The target was a DUF4326 domain-containing protein.

Target sequence: MPERIQLRRTKGWRKPAGAIVVARPTKWGNPFTVAGAIEAEYENPQRACVNHFRAWLEGADAYDDSYEIRGPRGRVNSYNRRWILEDLDELRGHDLACWCPLDQPCHADVLLEFANRGPLATTADPTPHERSKSDAALLPGRSRHDLPG

Starting nanobody (VHH), numbered sequentially along the chain: EVQLLESGGGEVQPGGSLRLSCAASGFTVSSYFMSWYRQAPGKQREWVSIIDIFGDTRYAESVKGRFTISRDNAKNTLYLQMSSLRAEDTAVYYCARLAYSVDDFTASESHTYWGQGTLVTVKP

Folding the sequences together gives this model.
Amino acid sequence: MPERIQLRRTKGWRKPAGAIVVARPTKWGNPFTVAGAIEAEYENPQRACVNHFRAWLEGADAYDDSYEIRGPRGRVNSYNRRWILEDLDELRGHDLACWCPLDQPCHADVLLEFANRGPLATTADPTPHERSKSDAALLPGRSRHDLPG
Amino acid sequence: EVQLLESGGGEVQPGGSLRLSCAASGFTVSSYFMSWYRQAPGKQREWVSIIDIFGDTRYAESVKGRFTISRDNAKNTLYLQMSSLRAEDTAVYYCARLAYSVDDFTASESHTYWGQGTLVTVKP
Repeated sequence: MPERIQLRRTKGWRKPAGAIVVARPTKWGNPFTVAGAIEAEYENPQRACVNHFRAWLEGADAYDDSYEIRGPRGRVNSYNRRWILEDLDELRGHDLACWCPLDQPCHADVLLEFANRGPLATTADPTPHERSKSDAALLPGRSRHDLPG
Repeated sequence: EVQLLESGGGEVQPGGSLRLSCAASGFTVSSYFMSWYRQAPGKQREWVSIIDIFGDTRYAESVKGRFTISRDNAKNTLYLQMSSLRAEDTAVYYCARLAYSVDDFTASESHTYWGQGTLVTVKP
């Protein structure tokens, strides 16, 4: 029964063998950042990020396939919903590790759900959810960067 | 092709109300992040309100409690209901379909579709 695991930085803690890290900057990372949701003044930024991630993987038209996110050390990484969906079987049956506290929503919960669906679920495009509570849109308006490509 | 056509602007007394409309074609309004912006004479364009794909709304502090964004899916139309209007609300109001931005790298006005604007004048 695969579970979400919280990554720790405490001395002596090790990730269990076979668990897969799904936090940024791995390809499984959530491009809908908590910082962006706070900037957009969502009442529950953590929940908003997870709701947007779910709708994104479900193929909602409002989103691009790919987003580029600058990490805390300045490196830019790409996150692509098609690549995640094509590779979902890599996650099946594995515990998934992320930094989020276990009592908080996390995109890893979405990945657990999607990766461990029955054999037929991976052949259908998900339908975007029509309603999710209290998430306001994230605003554009962050500084421009010169980006390759 | 994507088109956004604002209407409903006009002159109004302080304390009055107006409803702006934005008729959309080429896409479904409920499937996108839709927003209102405004530009007063001599000022930069500023954000007013947004409605996300979940129907959740947010407002600039200056209009909170006075303006309401909504949409009518059958008419494919976005609305801005304005009440308790003030002289500082005088501006050209623009409807926008936003490109969702998660980061600085995707925030660009070149990815946003804009209407041509409708003028709201609140008499002094």

All structures and changes in binding described here were predicted by computation, and none was confirmed by measurement.

## Step 1: Tyr100Phe

Binding of the target after Tyr100Phe was predicted to improve. The binder's Tyr100, in CDR3, lay against target residues Phe32, Tyr63 and Tyr67, and phenylalanine kept the same partners as the pose adjusted. The mutation removed only a hydroxyl, which suggests that this aromatic cluster preferred a plain hydrophobic ring, perhaps because burying a hydroxyl without a good hydrogen bond carries a cost. This variant became the working design.

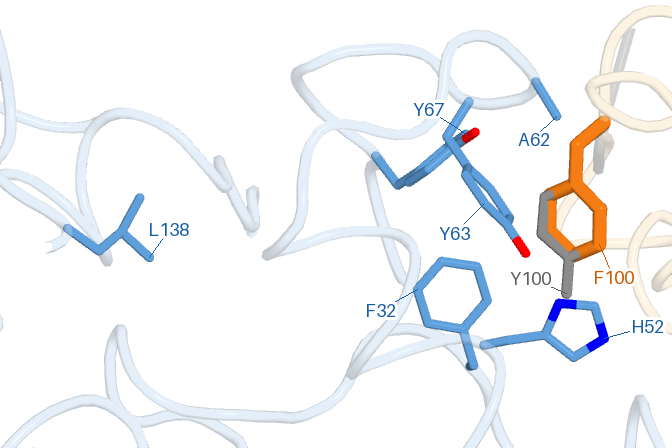
Tyr100Phe, with the old side chain in gray, the new one in orange and target residues including Phe32, Tyr63 and Tyr67 in blue. Here and below, any dashes link polar atoms that lie close in one sampled model; the description keeps to bonds found in a majority of the models.

## Step 2: Asp104Thr

With Asp104Thr, predicted binding held about steady against the working design. The aspartate, in CDR3, only grazed the target's Ala40, and threonine did the same from a shifted pose. With so little of the side chain engaged, exchanging a negative charge for a small neutral group probably changed little that the target could sense. Asp104 stayed.

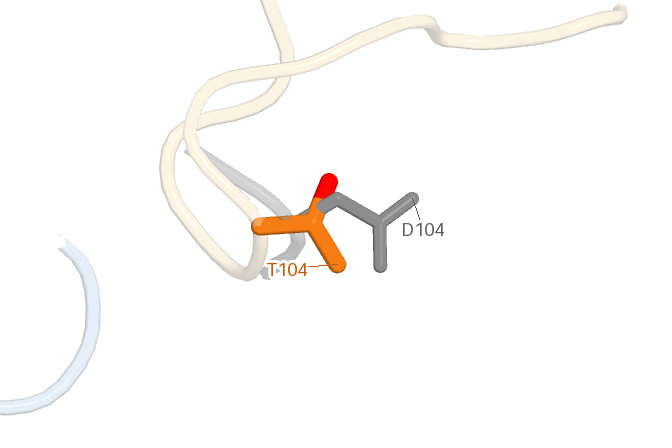
Asp104Thr on the binder, with no target residue near enough to be drawn.

## Step 3: Ile53Met

Given Ile53Met, the model expected diminished binding. Both side chains at this CDR2 position rested on the target's Tyr63, but with methionine the pose moved and the binder's Phe33 lost its contacts with target Ala62 and Tyr63. Isoleucine is compact and branched close to the backbone, whereas methionine is long and flexible. The isoleucine may therefore have set a spacing that also let Phe33 reach the surface, and it was retained.

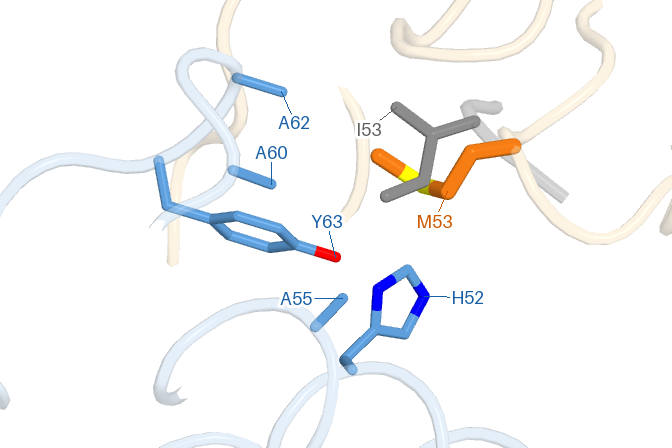
Ile53Met with target residues His52, Ala55, Ala60, Ala62 and Tyr63.

## Step 4: Phe54Lys

When the binder carried Phe54Lys, its predicted affinity fell sharply. Phe54, in CDR2, had covered Asn51, His52 and Ala55 on a target helix. The lysine variant could not be placed on the target with confidence, so there were no new contacts to interpret. A flexible, charged chain was presumably a poor replacement for a flat ring lying on that helix. The mutation was discarded.

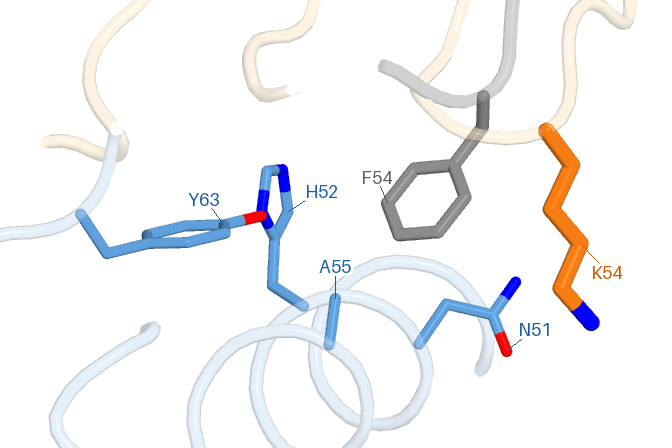
Phe54Lys with target residues Asn51, His52, Ala55 and Tyr63.

## Step 5: Tyr32Leu

Modelled binding deteriorated after Tyr32Leu. The binder's Tyr32, in CDR1, sat against Asp61 and Ala62 in a target loop, and leucine reached the same residues in an altered pose. The contacts alone did not explain the loss. One possibility is that a broad ring with a polar tip suited this partly charged loop better than a smaller aliphatic group did. The working design kept Tyr32.

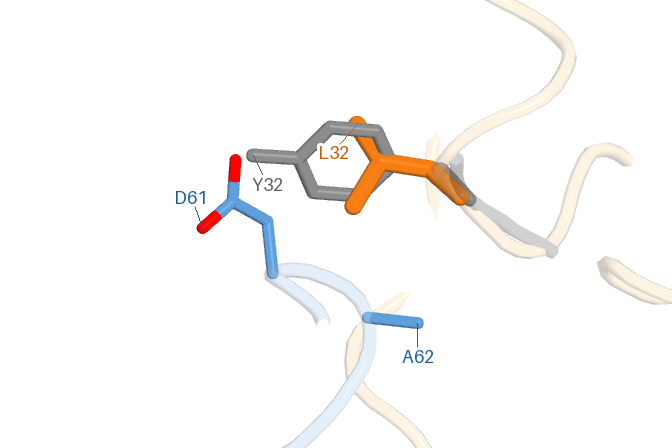
Tyr32Leu beside the target's Asp61 and Ala62.

## Step 6: Asp56Asn

Asp56Asn improved predicted binding over the working design. This CDR2 residue leaned on the target's Tyr42 both before and after, although the pose changed. Asparagine has nearly the shape of aspartate without its charge, so the likely benefit was electrostatic. A carboxylate is costly to pull out of water against an aromatic ring, and Tyr42 directly follows the acidic Glu41 in the target. Asn56 was carried forward with Phe100.

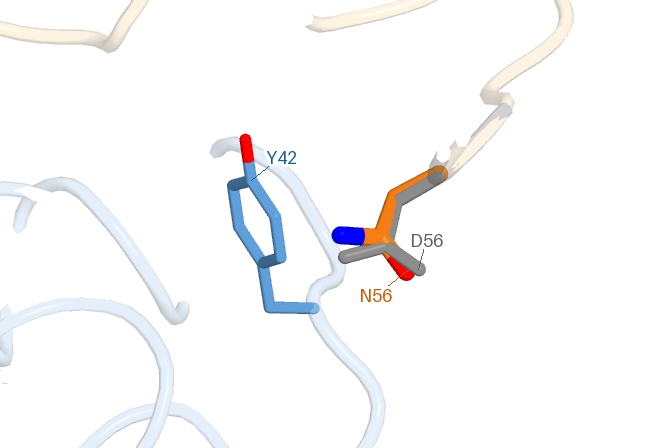
Asp56Asn next to the target's Tyr42.

## Step 7: Tyr32Asn

For Tyr32Asn, the model expected greatly diminished binding. Where the binder's tyrosine had pressed against target Asp61 and Ala62, the short, polar asparagine hardly reached either. Leucine had kept those contacts in step 5 and suffered a milder loss. Together, the results suggest that this CDR1 position needed enough bulk to meet the loop, with the aromatic ring serving best. Tyr32 again stayed.

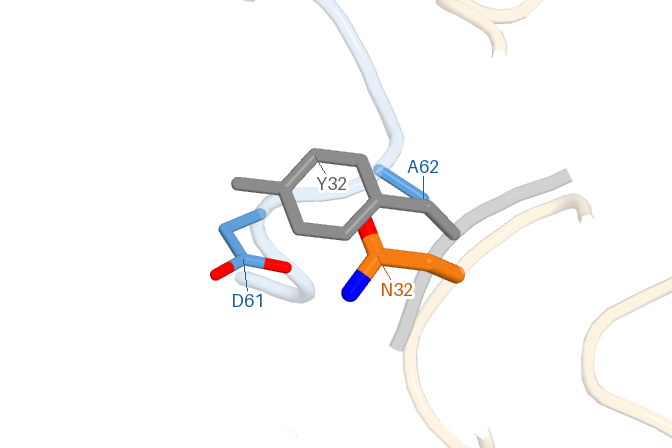
Tyr32Asn with target residues Asp61 and Ala62.

## Step 8: Arg58Phe

Once the binder carried Arg58Phe, its computed affinity rose. Arg58, in CDR2, had hydrogen bonded to the backbone of the target's Ala40 and lain along Ala40 and Glu41. Phenylalanine gave up those interactions and settled against target Tyr42 as the binder repositioned. Contact between the rings was apparently worth more than the lost hydrogen bond, which would have had to compete with water. The working design now held Tyr100Phe/Asp56Asn/Arg58Phe.

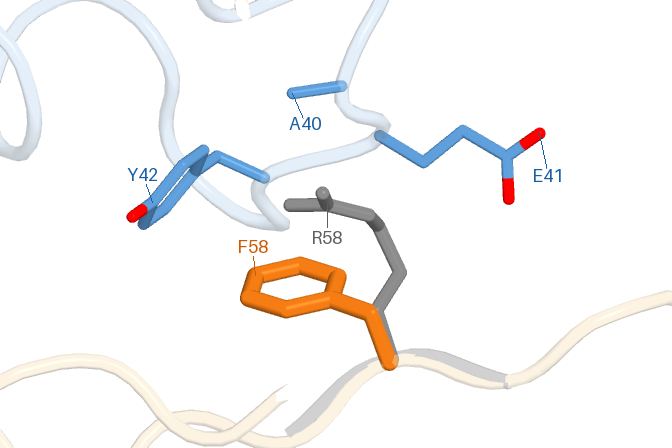
Arg58Phe near target Ala40, Glu41 and Tyr42, with the old binder laid onto the new pose.

## Step 9: His111Phe

Binding after His111Phe was predicted to deteriorate. His111, in CDR3, only brushed the target's Arg142, and phenylalanine found no lasting partner. The pose moved and the binder's Val102 gained a contact with target Pro31, but that did not make up the difference. The cause was unclear, though a larger hydrophobic ring with no target surface to cover might have disturbed the loop. The mutation was not kept.

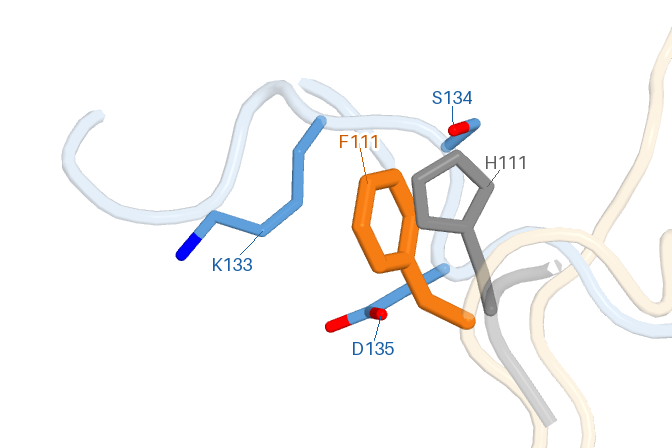
His111Phe with target Lys133, Ser134 and Asp135, the old binder superimposed on the new pose.

## Step 10: Phe54Gln

With Phe54Gln, predicted binding dropped far below that of the working design. Glutamine still met the target's Asn51 but lost His52 and Ala55. In the shifted pose, the binder's Ser31 regained a backbone-to-backbone hydrogen bond with target Ala62, seen in the starting design, without rescuing the result. Since a neutral polar residue fared badly here just as lysine had, the missing ring seemed the common cause. Phe54 remained.

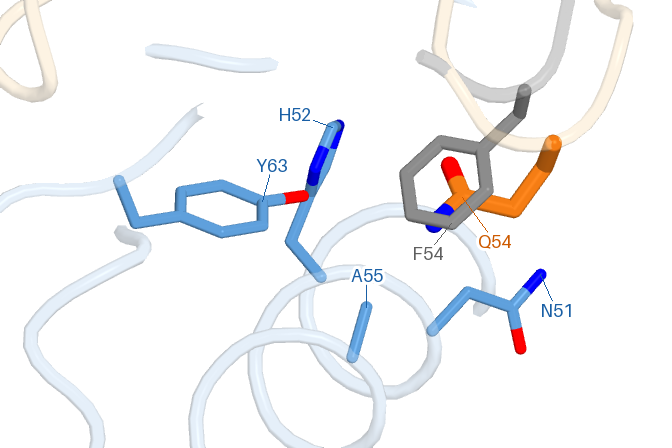
Phe54Gln beside the target's Asn51, His52, Ala55 and Tyr63.

## Step 11: Val102Ser

Given Val102Ser, the model expected weaker binding. Val102, in CDR3, fitted against the target's Phe32 and the strand residues Tyr67 and Ile69. After the pose adjusted, serine touched only Tyr67. Valine's branched nonpolar side chain probably filled space among these hydrophobic groups that a smaller, hydroxyl-bearing residue could not. The working design kept its valine.

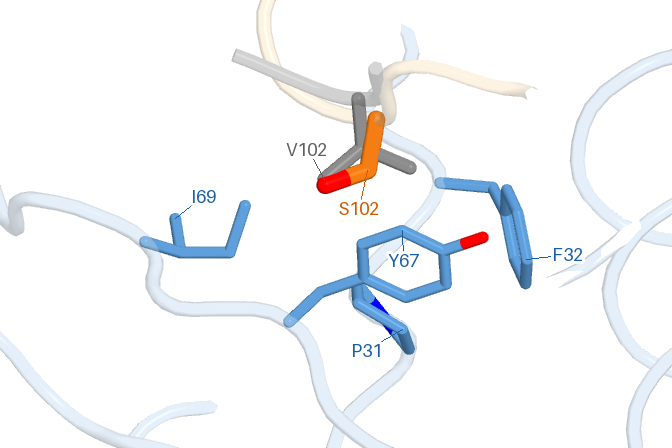
Val102Ser with target residues Pro31, Phe32, Tyr67 and Ile69.

## Step 12: Phe58Ala

When the binder carried Phe58Ala, its predicted affinity fell steeply. Cutting the side chain back to a methyl group removed the contact with target Tyr42, and alanine found nothing stable in its place as the pose changed. This supported the idea that the ring introduced in step 8 contributed in its own right, beyond any benefit from removing arginine. Phe58 was retained.

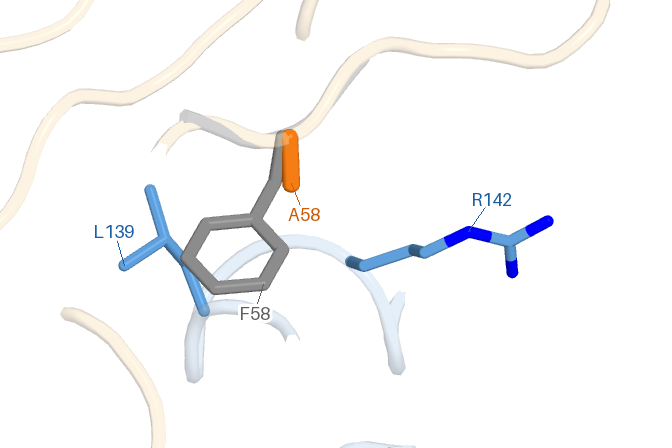
Phe58Ala with target Leu139 and Arg142, the old binder overlaid on the new pose.

## Step 13: Tyr113Glu

Computed binding deteriorated after Tyr113Glu. Neither residue at this position, at the end of CDR3, made a consistent contact with the target, so direct interactions did not explain the result. The pose did shift, and the tyrosine may have helped support the loop from within the nanobody, but that is only a guess. Tyr113 stayed.

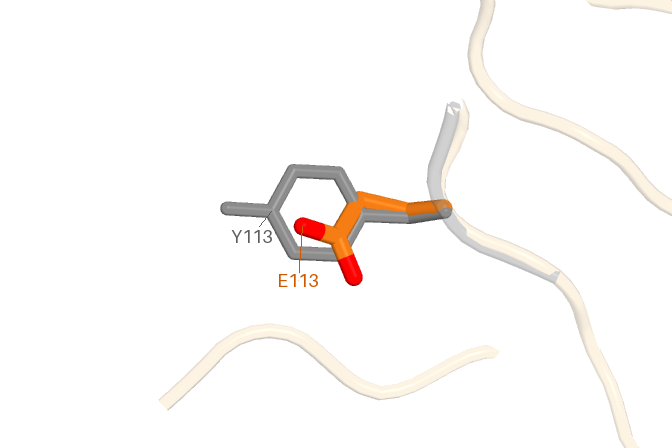
Tyr113Glu, with the old binder laid onto the new pose and no target residue close enough to be drawn.

## Step 14: Ser110Thr

Ser110Thr left predicted binding roughly level with the working design. Ser110, in CDR3, had only a glancing contact with the target's Arg142, which threonine did not maintain in the altered pose. The mutation kept the hydroxyl and added a methyl group at the edge of the interface, where neither the extra bulk nor the lost contact seemed to matter much. It was not carried forward.

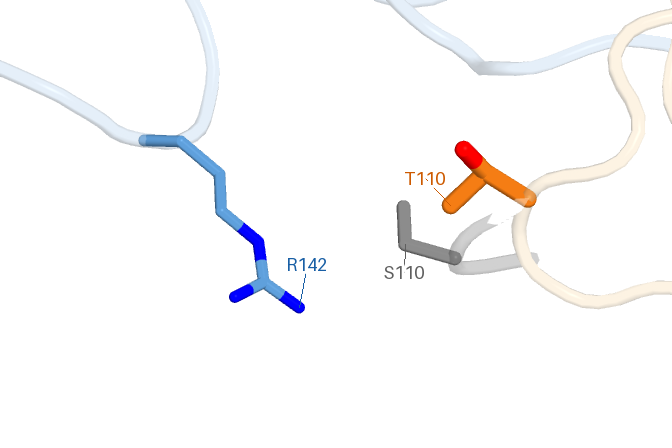
Ser110Thr near the target's Arg142.

## Step 15: Phe100Leu

For Phe100Leu, the model expected diminished binding. In the working design, the binder's Phe100 lay against target Phe32 and Tyr63, and leucine kept both partners as the pose moved. The contacts therefore did not account for the difference. Read alongside step 1, the result suggests that these target rings favored a partner that was both aromatic and nonpolar, and that hydrophobicity alone was not enough. Phe100 stayed.

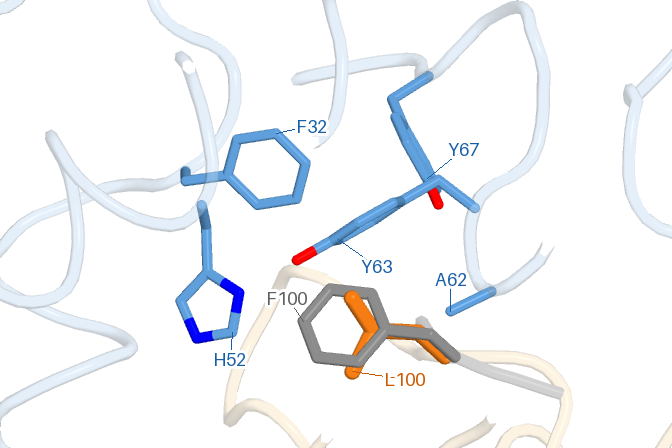
Phe100Leu among target residues Phe32, His52, Ala62, Tyr63 and Tyr67.

## Step 16: Phe58Gln

With Phe58Gln in the binder, modelled affinity fell by a large margin. The pose shifted, and glutamine left the target's Tyr42 to hydrogen bond with the backbone of target Ala40, much as the original arginine had. Both residues that made this bond ranked below phenylalanine, which again pointed to ring contact with Tyr42 as the more valuable interaction. The mutation was rejected.

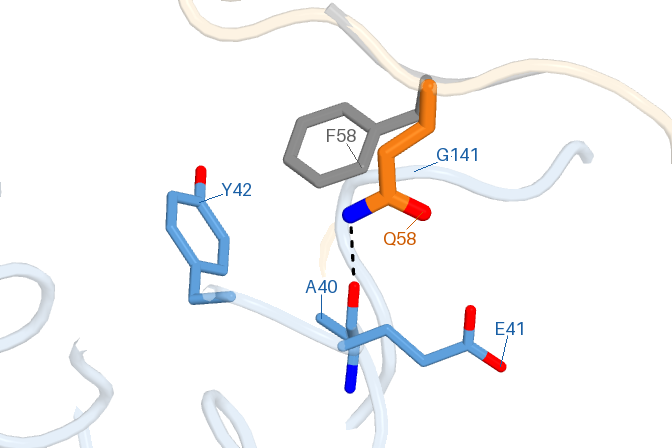
Phe58Gln with target Ala40, Glu41, Tyr42 and Gly141, the old binder superimposed on the new pose.

## Step 17: His111Ser

Binding after His111Ser was predicted to remain comparable. The faint contact between the binder's histidine and target Arg142 disappeared as the pose adjusted, at no evident cost. Phenylalanine had lost the same contact in step 9, so its poorer result more likely came from its bulk or hydrophobicity than from the absence of histidine. The working design was unchanged.

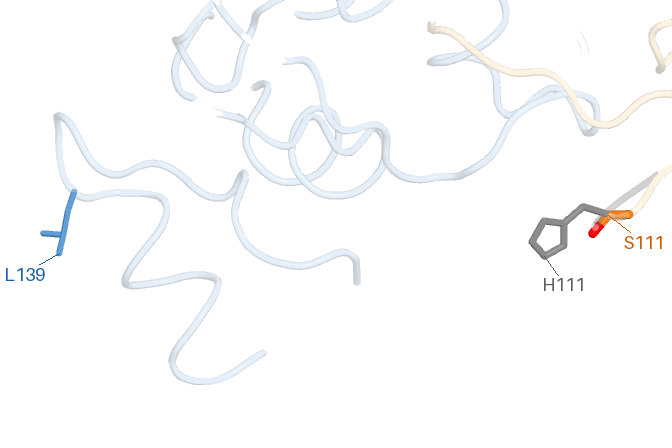
His111Ser with the target's Leu139.

## The resulting design

The best design of the series carried Asp56Asn/Arg58Phe/Tyr100Phe. Its predicted binding was far better than that of the starting nanobody, and its interface was modelled with confidence.

Final sequence: EVQLLESGGGEVQPGGSLRLSCAASGFTVSSYFMSWYRQAPGKQREWVSIIDIFGNTFYAESVKGRFTISRDNAKNTLYLQMSSLRAEDTAVYYCARLAFSVDDFTASESHTYWGQGTLVTVKP

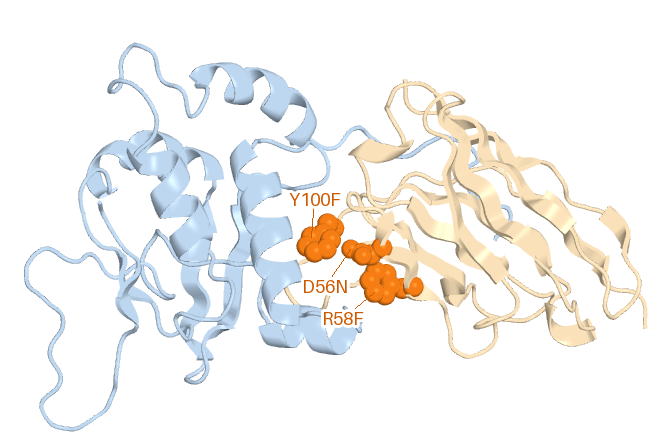
The whole final complex, with the target in pale blue, the binder in pale orange and the Asp56Asn/Arg58Phe/Tyr100Phe side chains as orange spheres.

## What this target wants from a binder

The predictions favored aromatic and compact hydrophobic side chains on the target's nonpolar surfaces. In CDR3, phenylalanine at 100 ranked above both tyrosine and leucine against target Phe32 and Tyr63, while the binder's Val102 filled in against target Phe32, Tyr67 and Ile69. In CDR2, they favored the ring of Phe54 on the target helix bearing Asn51, His52 and Ala55, and the branched Ile53 on target Tyr63. In CDR1, Tyr32 was the best residue tried against target Asp61 and Ala62.

Around the target's Tyr42, the preferred binder residues were a neutral amide at 56 and an aromatic ring at 58. The binder's Asp52 also hydrogen bonded to that tyrosine, and its Phe105 covered target Gly36, Ala37, Ala40 and Tyr42. Binder Phe33 met target His52 and Ala62, and framework Lys64 formed a salt bridge with target Glu41. Binder positions 33, 52, 64 and 105 were never varied, so their importance rested on the modelled structure alone.

The predictions argued against small or polar replacements at binder positions 32, 54, 58 and 102, and against giving up ring contact at 58 for a hydrogen bond. Small polar substitutions at the peripheral positions 104, 110 and 111 made little difference. Phenylalanine at 111 and glutamate at 113 both lowered predicted binding, however, so having little contact with the target did not make a position free to change.